Engineer: What is the target, and what binds it at the outset? The target's sequence is: TKTEQIEGYIIKVEENGILVADDITSDKYEAIKDKSISELTEEGISLVYFSNDDISNIRVGNKLEIWFVGNIAASYPGQARAIKIEVIE
The starting binder, a nanobody, is: QVQLQESGGGLVQAGGSLRLSCAASGTTVSDNNVGWYRQAPGKEREFVATIFTGGMTYYADSVKGRFTISRDNAKNTVYLQMNSLKPEDTAVYYCAVFELSRGYSEYWGQGTQVTVSS

Backbone model:
């Protein structure tokens, strides 16, 4: 089974999932971190919702490396189930 | 087997309101991400709104500020409150459930027609 990986910044954290801004710089994150999801979409920021049952010790503003199996769903925002999440900043 | 039944559509004058319902069986709306999509004649199906398992919501630009997605977990139902309706909102509205826990599965309802007259 092929494992895929992306890096991104957490925009929002929920009990069972996180909304991640895919492939943006730290400077871009700081510029957009307080914007609504609608505003982020208008700016063309790639958003993916990752579900996971155990997302303790993760908070908004963390930069993450996120591992998932298969493809990101073609929903809007994108969706996938994360199998591993590591904080890298 | 997952079944989704949309209801609440109809004919309404511009500026009016409708509330759509998506009643689910065979799946739990609070355990899954649920979205509303619409398709007008001659156009591709487009995203309208989503509610994620934790309650976070997200809207297409064309409906933000006018539409509100919500859910009632006791009734296993997701709603779309549509206010300030415009003729451009005329479409068949579909709800969809995206189940990711056992691999990727998506389920769609049969749709409910919304017609907004000027």
């Amino acid at each position: 089974t092929k494992t895929e990986q992306i890096e991104g910044y957490i925009i929002k954290v929920e009990e069972n999932g996180i909304l991640v801004a895919d492939d943006i710089t730290s400077d871009k994150y700081e510029a957009i971190k307080d914007k609504s999801i609608s505003e982020l979409t208008e700016e063309g920021i790639s958003l993916v919702y990752f579900s996971n049952d155990d997302i303790s010790n993760i908070r908004v503003g963390n930069k993450l490396e996120i591992w998932f199996v298969g493809n990101i769903a073609a929903s809007y925002p994108g969706q996938a189930r994360a199998i591993k999440i590591e904080v890298i900043e | 087997q997952v079944q989704l039944q949309e209801s609440g559509g109809g004919l309404v004058q511009a500026g009016g309101s409708l509330r759509l319902s998506c009643a689910a069986s065979g799946t739990t709306v609070s355990d899954n991400n649920v979205g509303w999509y619409r398709q007008a004649p001659g156009k591709e199906r487009e995203f309208v709104a989503t509610i994620f398992t934790g309650g976070m919501t997200y809207y297409a630009d064309s409906v933000k500020g006018r539409f509100t997605i919500s859910r009632d977990n006791a009734k296993n139902t997701v709603y779309l409150q549509m206010n300030s309706l415009k003729p451009e909102d005329t479409a068949v509205y579909y709800c969809a459930v995206f189940e990711l826990s056992r691999g990727y599965s998506e389920y769609w309802g049969q749709g409910t027609q919304v017609t907004v007259s000027s």

Analyst: The target is a bacterial DUF3221 domain-containing protein, perhaps only one domain of it. Residues are numbered straight along each chain as shown, not by an antibody scheme. Structures and binding changes alike are computed here, and no measurement confirms them.

Engineer: What does the site look like?

Analyst: It mixes greasy and polar surface. The target's Leu19, Ile37, Tyr49, Tyr76 and Pro77 offer hydrophobic contact, Glu14 and Glu42 carry negative charge, and Gln79 and exposed backbone can hydrogen-bond. A loop around Asn71 to Ser75 forms one edge. The nanobody meets this mainly with CDR2 and CDR3.

Engineer: The first candidate carries two mutations, Tyr58Phe in CDR2 and Tyr104Trp in CDR3. Tyr58 lies against the target's Ile37, Tyr76 and Pro77 and hydrogen-bonds to Thr41; Tyr104 rests on Ala73. What's the effect of the pair on binding?

Analyst: Positive, by prediction, and plainly so; this candidate becomes the reference. Phe58 gives up the Thr41 bond but now reaches Leu19 beside Ile37 and Pro77. Trp104 covers Ile72 and Ala73 and hydrogen-bonds to Asn71's backbone. Greater hydrophobic contact may help, but the two mutations can't be credited separately.

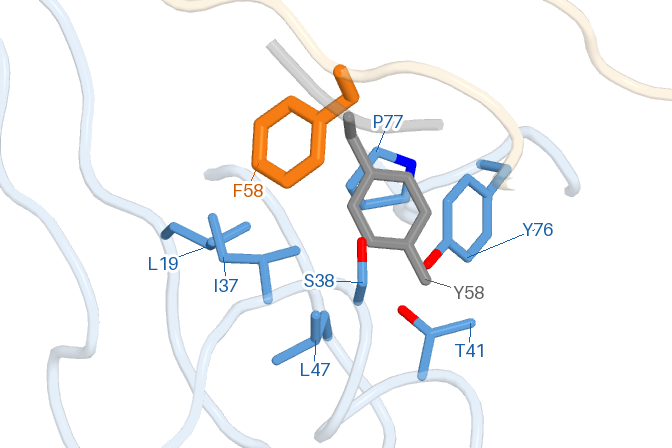
Tyr58Phe, with the old side chain in gray, the new one in orange and target residues, including Leu19, Ile37, Thr41 and Pro77, in blue. Each close-up shows one of several predicted models, with close polar atoms joined by dashes; the text goes by what most predictions agree on, which may be fewer bonds.

Engineer: Next is Phe52Ser in CDR2. Phe52 sits against the target's Tyr49, Pro77 and Gln79. Does the Phe52Ser variant bind more tightly than the reference?

Analyst: Yes, more tightly, the prediction says, by a plain margin, so it is the new reference. Ser52 hydrogen-bonds to Glu14, and so does neighboring Thr53, while Met56's backbone loses its own bond there. A small polar side chain probably suits this acidic spot better than a bulky ring.

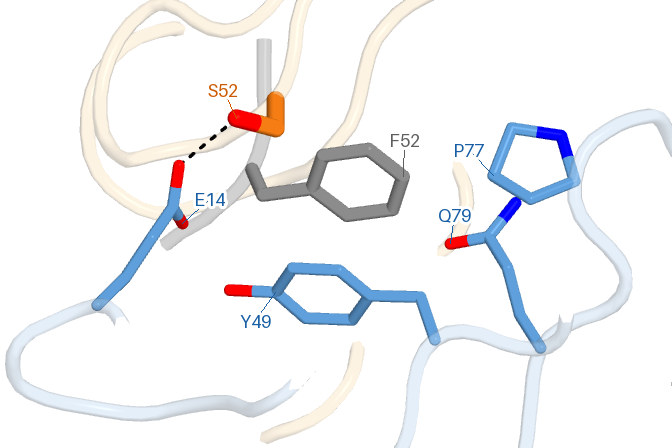
Phe52Ser beside the target's Glu14, Tyr49, Pro77 and Gln79.

Engineer: Now Phe58Met. Phe58 nestles among the target's Leu19, Ile37 and Pro77. Is binding better after this mutation, or not?

Analyst: Not. It's predicted to be far worse, and the reference stands. The model can't place the variant reliably, so there are no new contacts to read. Methionine is greasy too, which suggests that the flat aromatic ring matters here.

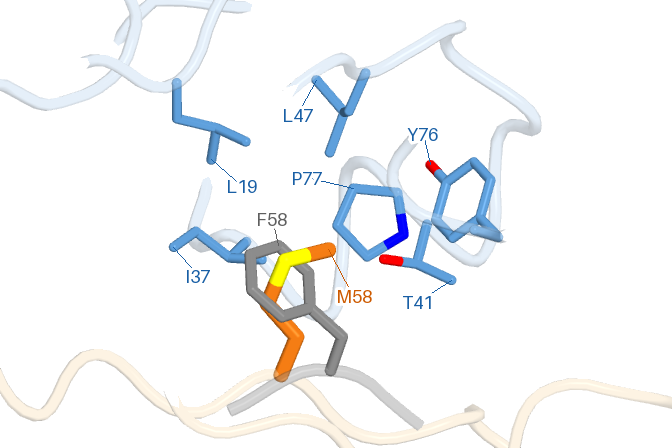
Phe58Met, with the target's Leu19, Ile37, Tyr76 and Pro77 among the residues drawn.

Engineer: Thr50Asp, also in CDR2. Thr50's side chain hydrogen-bonds to the backbone of the target's Tyr76 and touches Pro77. What's the effect on binding?

Analyst: Negative, and strongly so in the prediction; the reference is kept. No trustworthy placement emerges for Asp50. A likely problem is putting a negative charge where a small, neutral side chain fits.

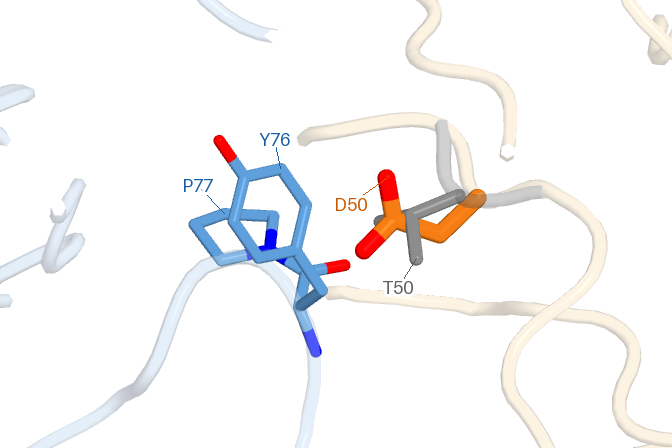
Thr50Asp near the target's Tyr76 and Pro77, with the variant laid onto the earlier design's pose.

Engineer: Gly55Asn, at the CDR2 turn. Gly55 only grazes the target's Glu14. Does the Gly55Asn variant bind more tightly than the reference?

Analyst: No, less tightly, by a plain predicted margin, so the reference doesn't change. Asn55 grazes Glu14 just as glycine does. The contacts don't explain the loss.

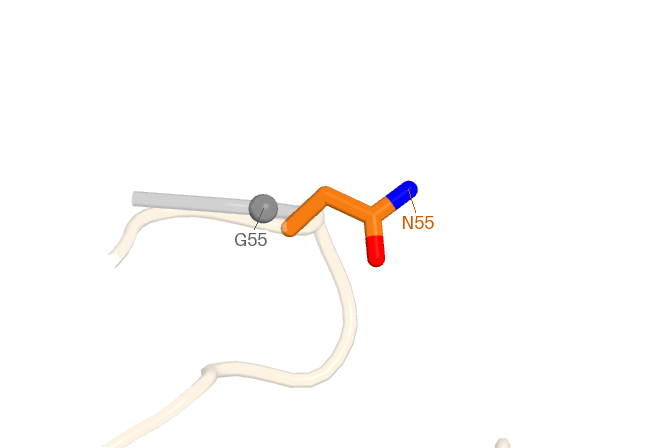
Gly55Asn, with no target residue close enough to be drawn.

Engineer: Back to position 58 with Phe58Leu. The phenylalanine still fills the space by the target's Leu19, Ile37 and Pro77. Is binding better after the mutation, or not?

Analyst: Not. It's much worse by prediction, and the reference remains. Leu58 has no dependable modelled position. Like methionine, leucine is hydrophobic but lacks a ring, which again points to aromaticity.

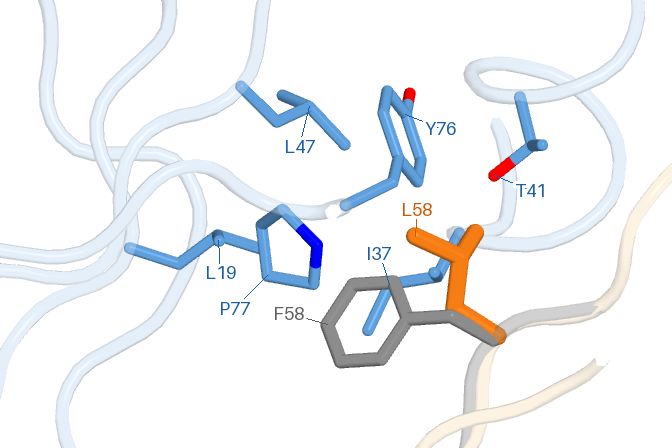
Phe58Leu, laid onto the earlier design's pose, near the target's Leu19, Ile37, Tyr76 and Pro77.

Engineer: Gly103Ser, in CDR3. Gly103 makes only slight contact with the target's Arg81. What's the effect on binding?

Analyst: Neutral, the prediction says, so the reference is retained. Ser103 keeps no lasting contact with the target. With so little touching at this position before or after, a small change probably has little to act on.

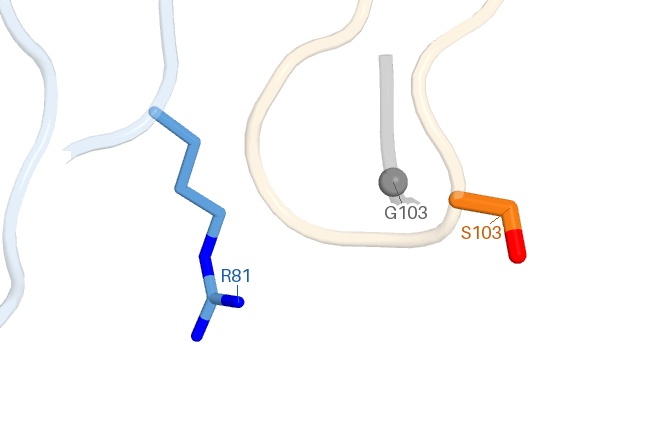
Gly103Ser near the target's Arg81.

Engineer: Tyr59Arg, at the end of CDR2. Tyr59 just brushes the target's Thr41. Does the Tyr59Arg variant bind more tightly than the reference?

Analyst: No, far less tightly, according to the prediction; the reference holds. The model gives no reliable position for Arg59. Tyr59 touches so little of the target that its contacts don't account for so large a loss.

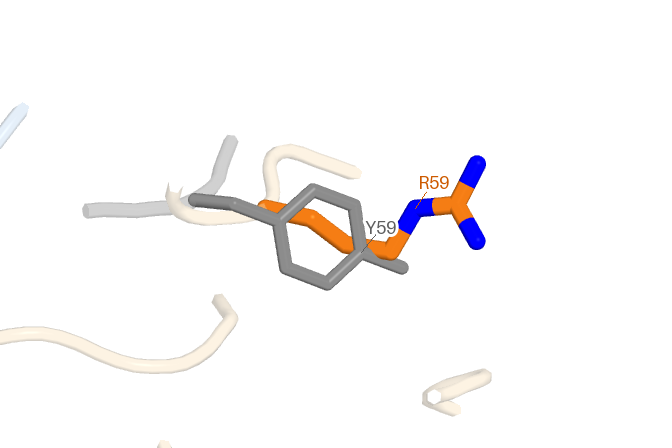
Tyr59Arg, with no target residue near enough to be drawn.

Engineer: Arg102Pro, in CDR3. Arg102 has no lasting contact with the target. Is binding better after the mutation, or not?

Analyst: Better, yes, plainly so in the prediction, and the reference moves to this candidate. Pro102 lightly touches the target's Val69 and Arg81. Elsewhere, Tyr37's side chain gains a hydrogen bond to Tyr76's backbone, while Asn33 touches Gln79 less broadly. Removing a positive charge near Arg81 may be part of the benefit.

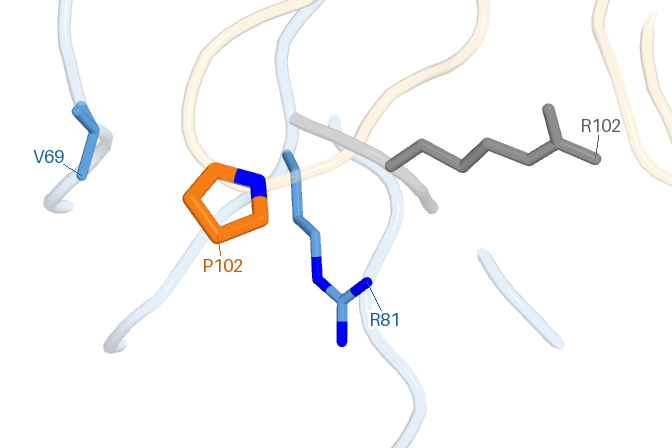
Arg102Pro near the target's Val69 and Arg81, with the old binder laid onto the new pose.

Engineer: Thr50Glu tries a longer acid. Thr50 still bonds to the backbone of the target's Tyr76 and touches Pro77. What's the effect on binding?

Analyst: Negative, by a large predicted margin, so the reference stays put. Glu50 hydrogen-bonds to Gln79 instead, but the contacts with Tyr76 and Pro77 go, along with Tyr37's bond to Tyr76's backbone. The new bond apparently doesn't repay the cost of a larger, charged side chain.

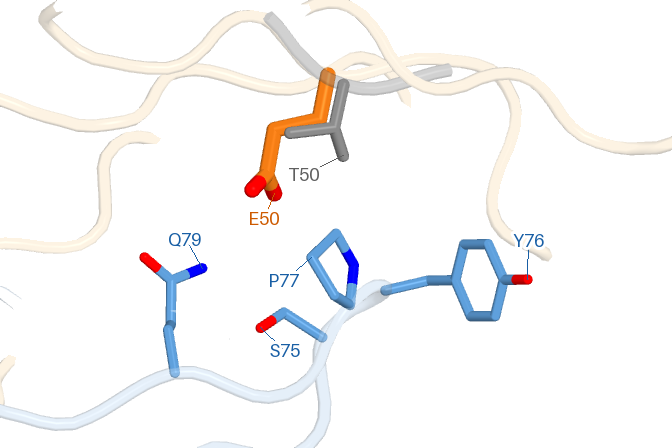
Thr50Glu among the target's Ser75, Tyr76, Pro77 and Gln79.

Engineer: Two mutations together: Asn33Leu in CDR1 and Thr50Trp in CDR2. Asn33 touches the target's Tyr49 and hydrogen-bonds to Gln79; Thr50 has the same contacts as before. Does this double variant bind more tightly than the reference?

Analyst: No, it's predicted to bind far less tightly, and the reference is unchanged. Leu33 lies against Tyr49 and Gln79 without a hydrogen bond. Trp50 covers Tyr49 and Pro77 and bonds to Gln79, but the bonds from positions 50 and 37 to Tyr76's backbone are gone. Extra bulk seems not to make up for lost polar contacts, though the two mutations' shares are unknown.

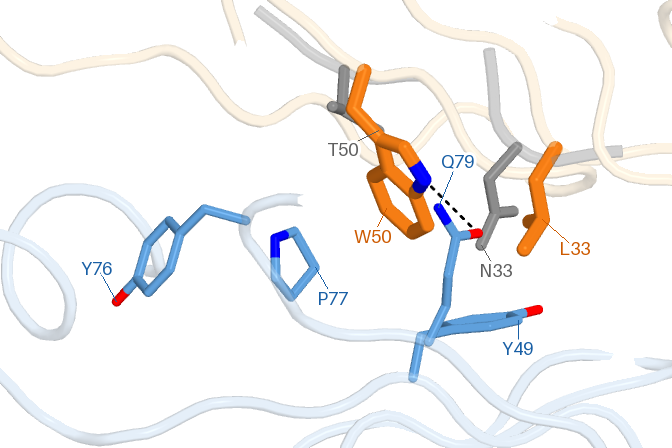
Asn33Leu and Thr50Trp near the target's Tyr49, Tyr76, Pro77 and Gln79.

Engineer: Phe98Tyr, in CDR3. Phe98 lies over the target's Ala73, Ser75 and Gln79. Is binding better after the mutation, or not?

Analyst: Better, yes, by a plain predicted margin, and the reference now carries Tyr98. It covers the same three residues, so its own contacts don't explain the gain. Trp104 picks up a further hydrogen bond, to Asn71's side chain, which may contribute.

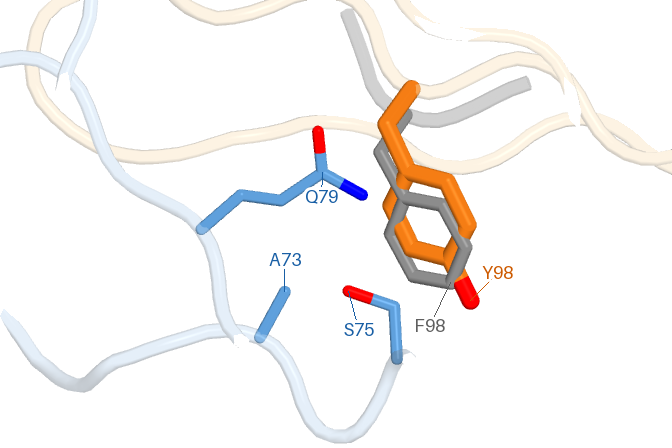
Phe98Tyr against the target's Ala73, Ser75 and Gln79.

Engineer: Gly54Phe, in the CDR2 turn. Gly54 hydrogen-bonds through its own backbone to the target's Glu14. What's the effect on binding?

Analyst: Negative, and severely so by prediction; the reference survives. Phe54 can't be placed with any certainty. A bulky ring probably doesn't fit where glycine lets the backbone come close.

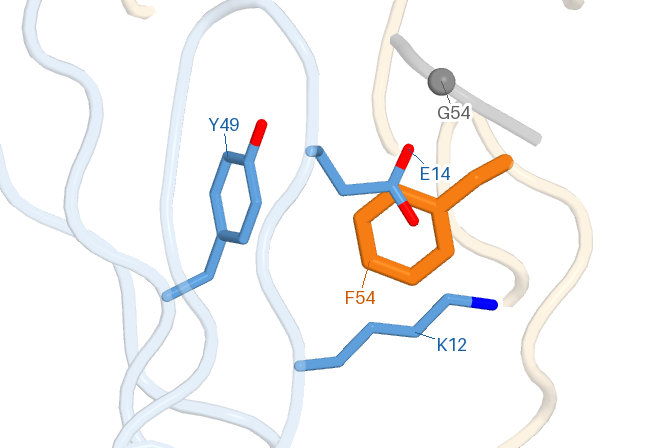
Gly54Phe near the target's Lys12, Glu14 and Tyr49.

Engineer: Met56Phe, also in CDR2. Met56 reaches the target's Lys12, Glu14, Leu19, Ile37 and Tyr49. Does the Met56Phe variant bind more tightly than the reference?

Analyst: No, much less tightly in the prediction, so the reference carries on. Phe56 keeps Lys12, Glu14 and Ile37 but loses Leu19 and Tyr49. Lys64's bond to Ser38 and Trp104's to Asn71's side chain vanish too. The stiffer, bulkier ring seems to fit this spot less well than methionine.

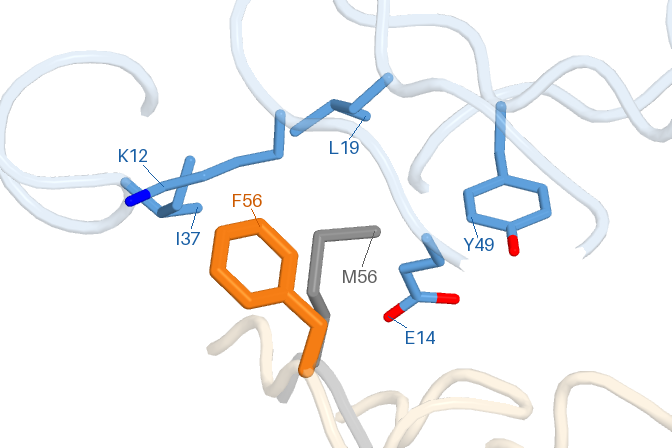
Met56Phe among the target's Lys12, Glu14, Leu19, Ile37 and Tyr49.

Engineer: Another pair: Phe58Asn in CDR2 and Leu100Lys in CDR3. Phe58 occupies its usual place by the target's Leu19, Ile37 and Pro77; Leu100 spans Tyr49, Ser51, Gln79, Ala80 and Arg81. Is binding better after these mutations, or not?

Analyst: Not. It's far worse, the prediction says, and the reference is untouched. Neither new side chain has a credible position. Both swaps put polar groups in place of greasy ones, and Lys100 adds positive charge near Arg81, but the damage can't be divided between them.

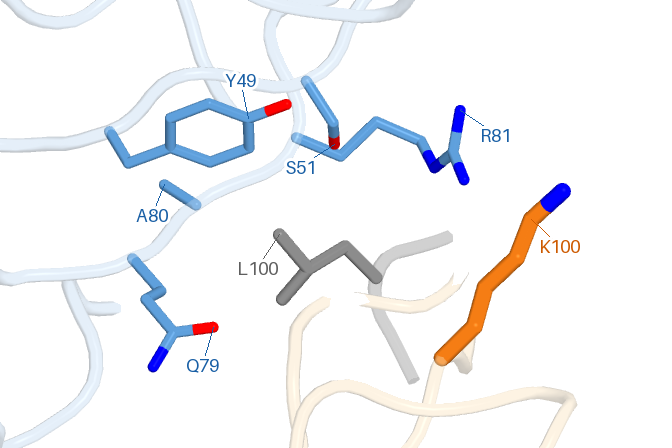
Leu100Lys near the target's Tyr49, Ser51, Gln79, Ala80 and Arg81.

Engineer: Tyr98Leu. Tyr98 covers the target's Ala73, Ser75 and Gln79. What's the effect on binding?

Analyst: Negative, by a wide predicted margin; the reference keeps its tyrosine. Leu98 still touches Ala73 and Gln79 but not Ser75. Leu100 loses Ser51 and Arg81, and Tyr37 loses its bond to Tyr76's backbone. An aromatic side chain seems to be needed here, since phenylalanine and tyrosine both do better than leucine.

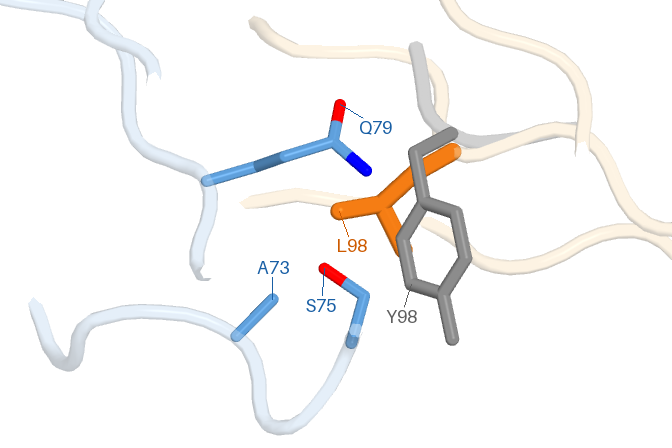
Tyr98Leu near the target's Ala73, Ser75 and Gln79.

Engineer: Leu100Thr, on its own. Leu100 covers the target's Tyr49, Ser51, Gln79, Ala80 and Arg81. Does the Leu100Thr variant bind more tightly than the reference?

Analyst: No, far less tightly, by prediction, and the reference is not replaced. Thr100 makes only faint contact with Ser51 and Arg81, and the hydrogen bonds from Tyr37 and Trp104 disappear. A smaller, more polar side chain probably gives up too much hydrophobic contact.

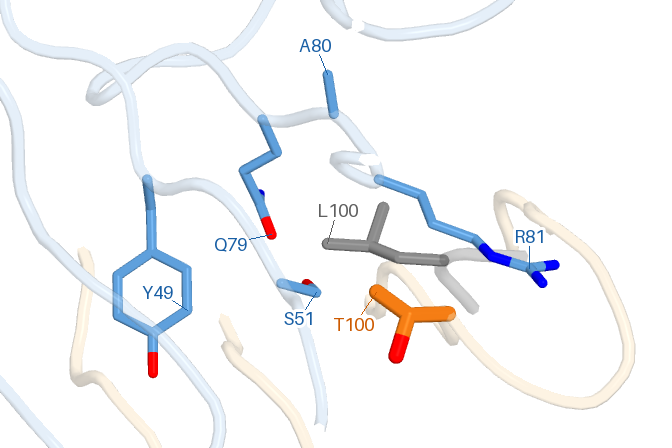
Leu100Thr near the target's Tyr49, Ser51, Gln79, Ala80 and Arg81.

Engineer: Which design comes out best overall?

Analyst: The one with Phe58, Trp104, Ser52, Pro102 and Tyr98, predicted to bind far better than the start. Its sequence is: QVQLQESGGGLVQAGGSLRLSCAASGTTVSDNNVGWYRQAPGKEREFVATISTGGMTFYADSVKGRFTISRDNAKNTVYLQMNSLKPEDTAVYYCAVYELSPGWSEYWGQGTQVTVSS

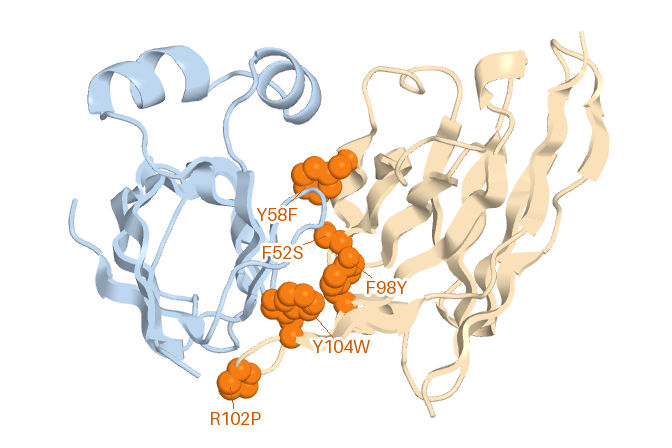
The whole final complex, with the target in pale blue, the binder in pale orange and the side chains that differ from the start as orange spheres.

Engineer: So what does this target want from a binder?

Analyst: The predictions favor an aromatic ring at position 58, against Leu19, Ile37 and Pro77; methionine and leucine don't replace it. Position 98 also wants a ring, tyrosine over phenylalanine, and position 100 a greasy leucine. Methionine suits 56 better than phenylalanine.

Around Glu14, they favor small size: serine at 52 and glycine at 54, with glycine also preferred at 55 for reasons the contacts don't show. Threonine at 50 should stay, since both acids fare badly; tryptophan there was tried only alongside Asn33Leu, so that lesson is less certain. Asn33's bond to Gln79 looks worth keeping, with the same doubt.

Trp104 makes good contacts by Asn71, but it arrived together with Phe58, so its own value is unproven. Proline beats arginine at 102, and Tyr59 is best left alone. Lys64 pairs with Glu42, whereas Asp61 sits near that same negative charge; neither was varied. Above all, avoid acids at 50, bulk at 54 and the loss of greasy contact at 100.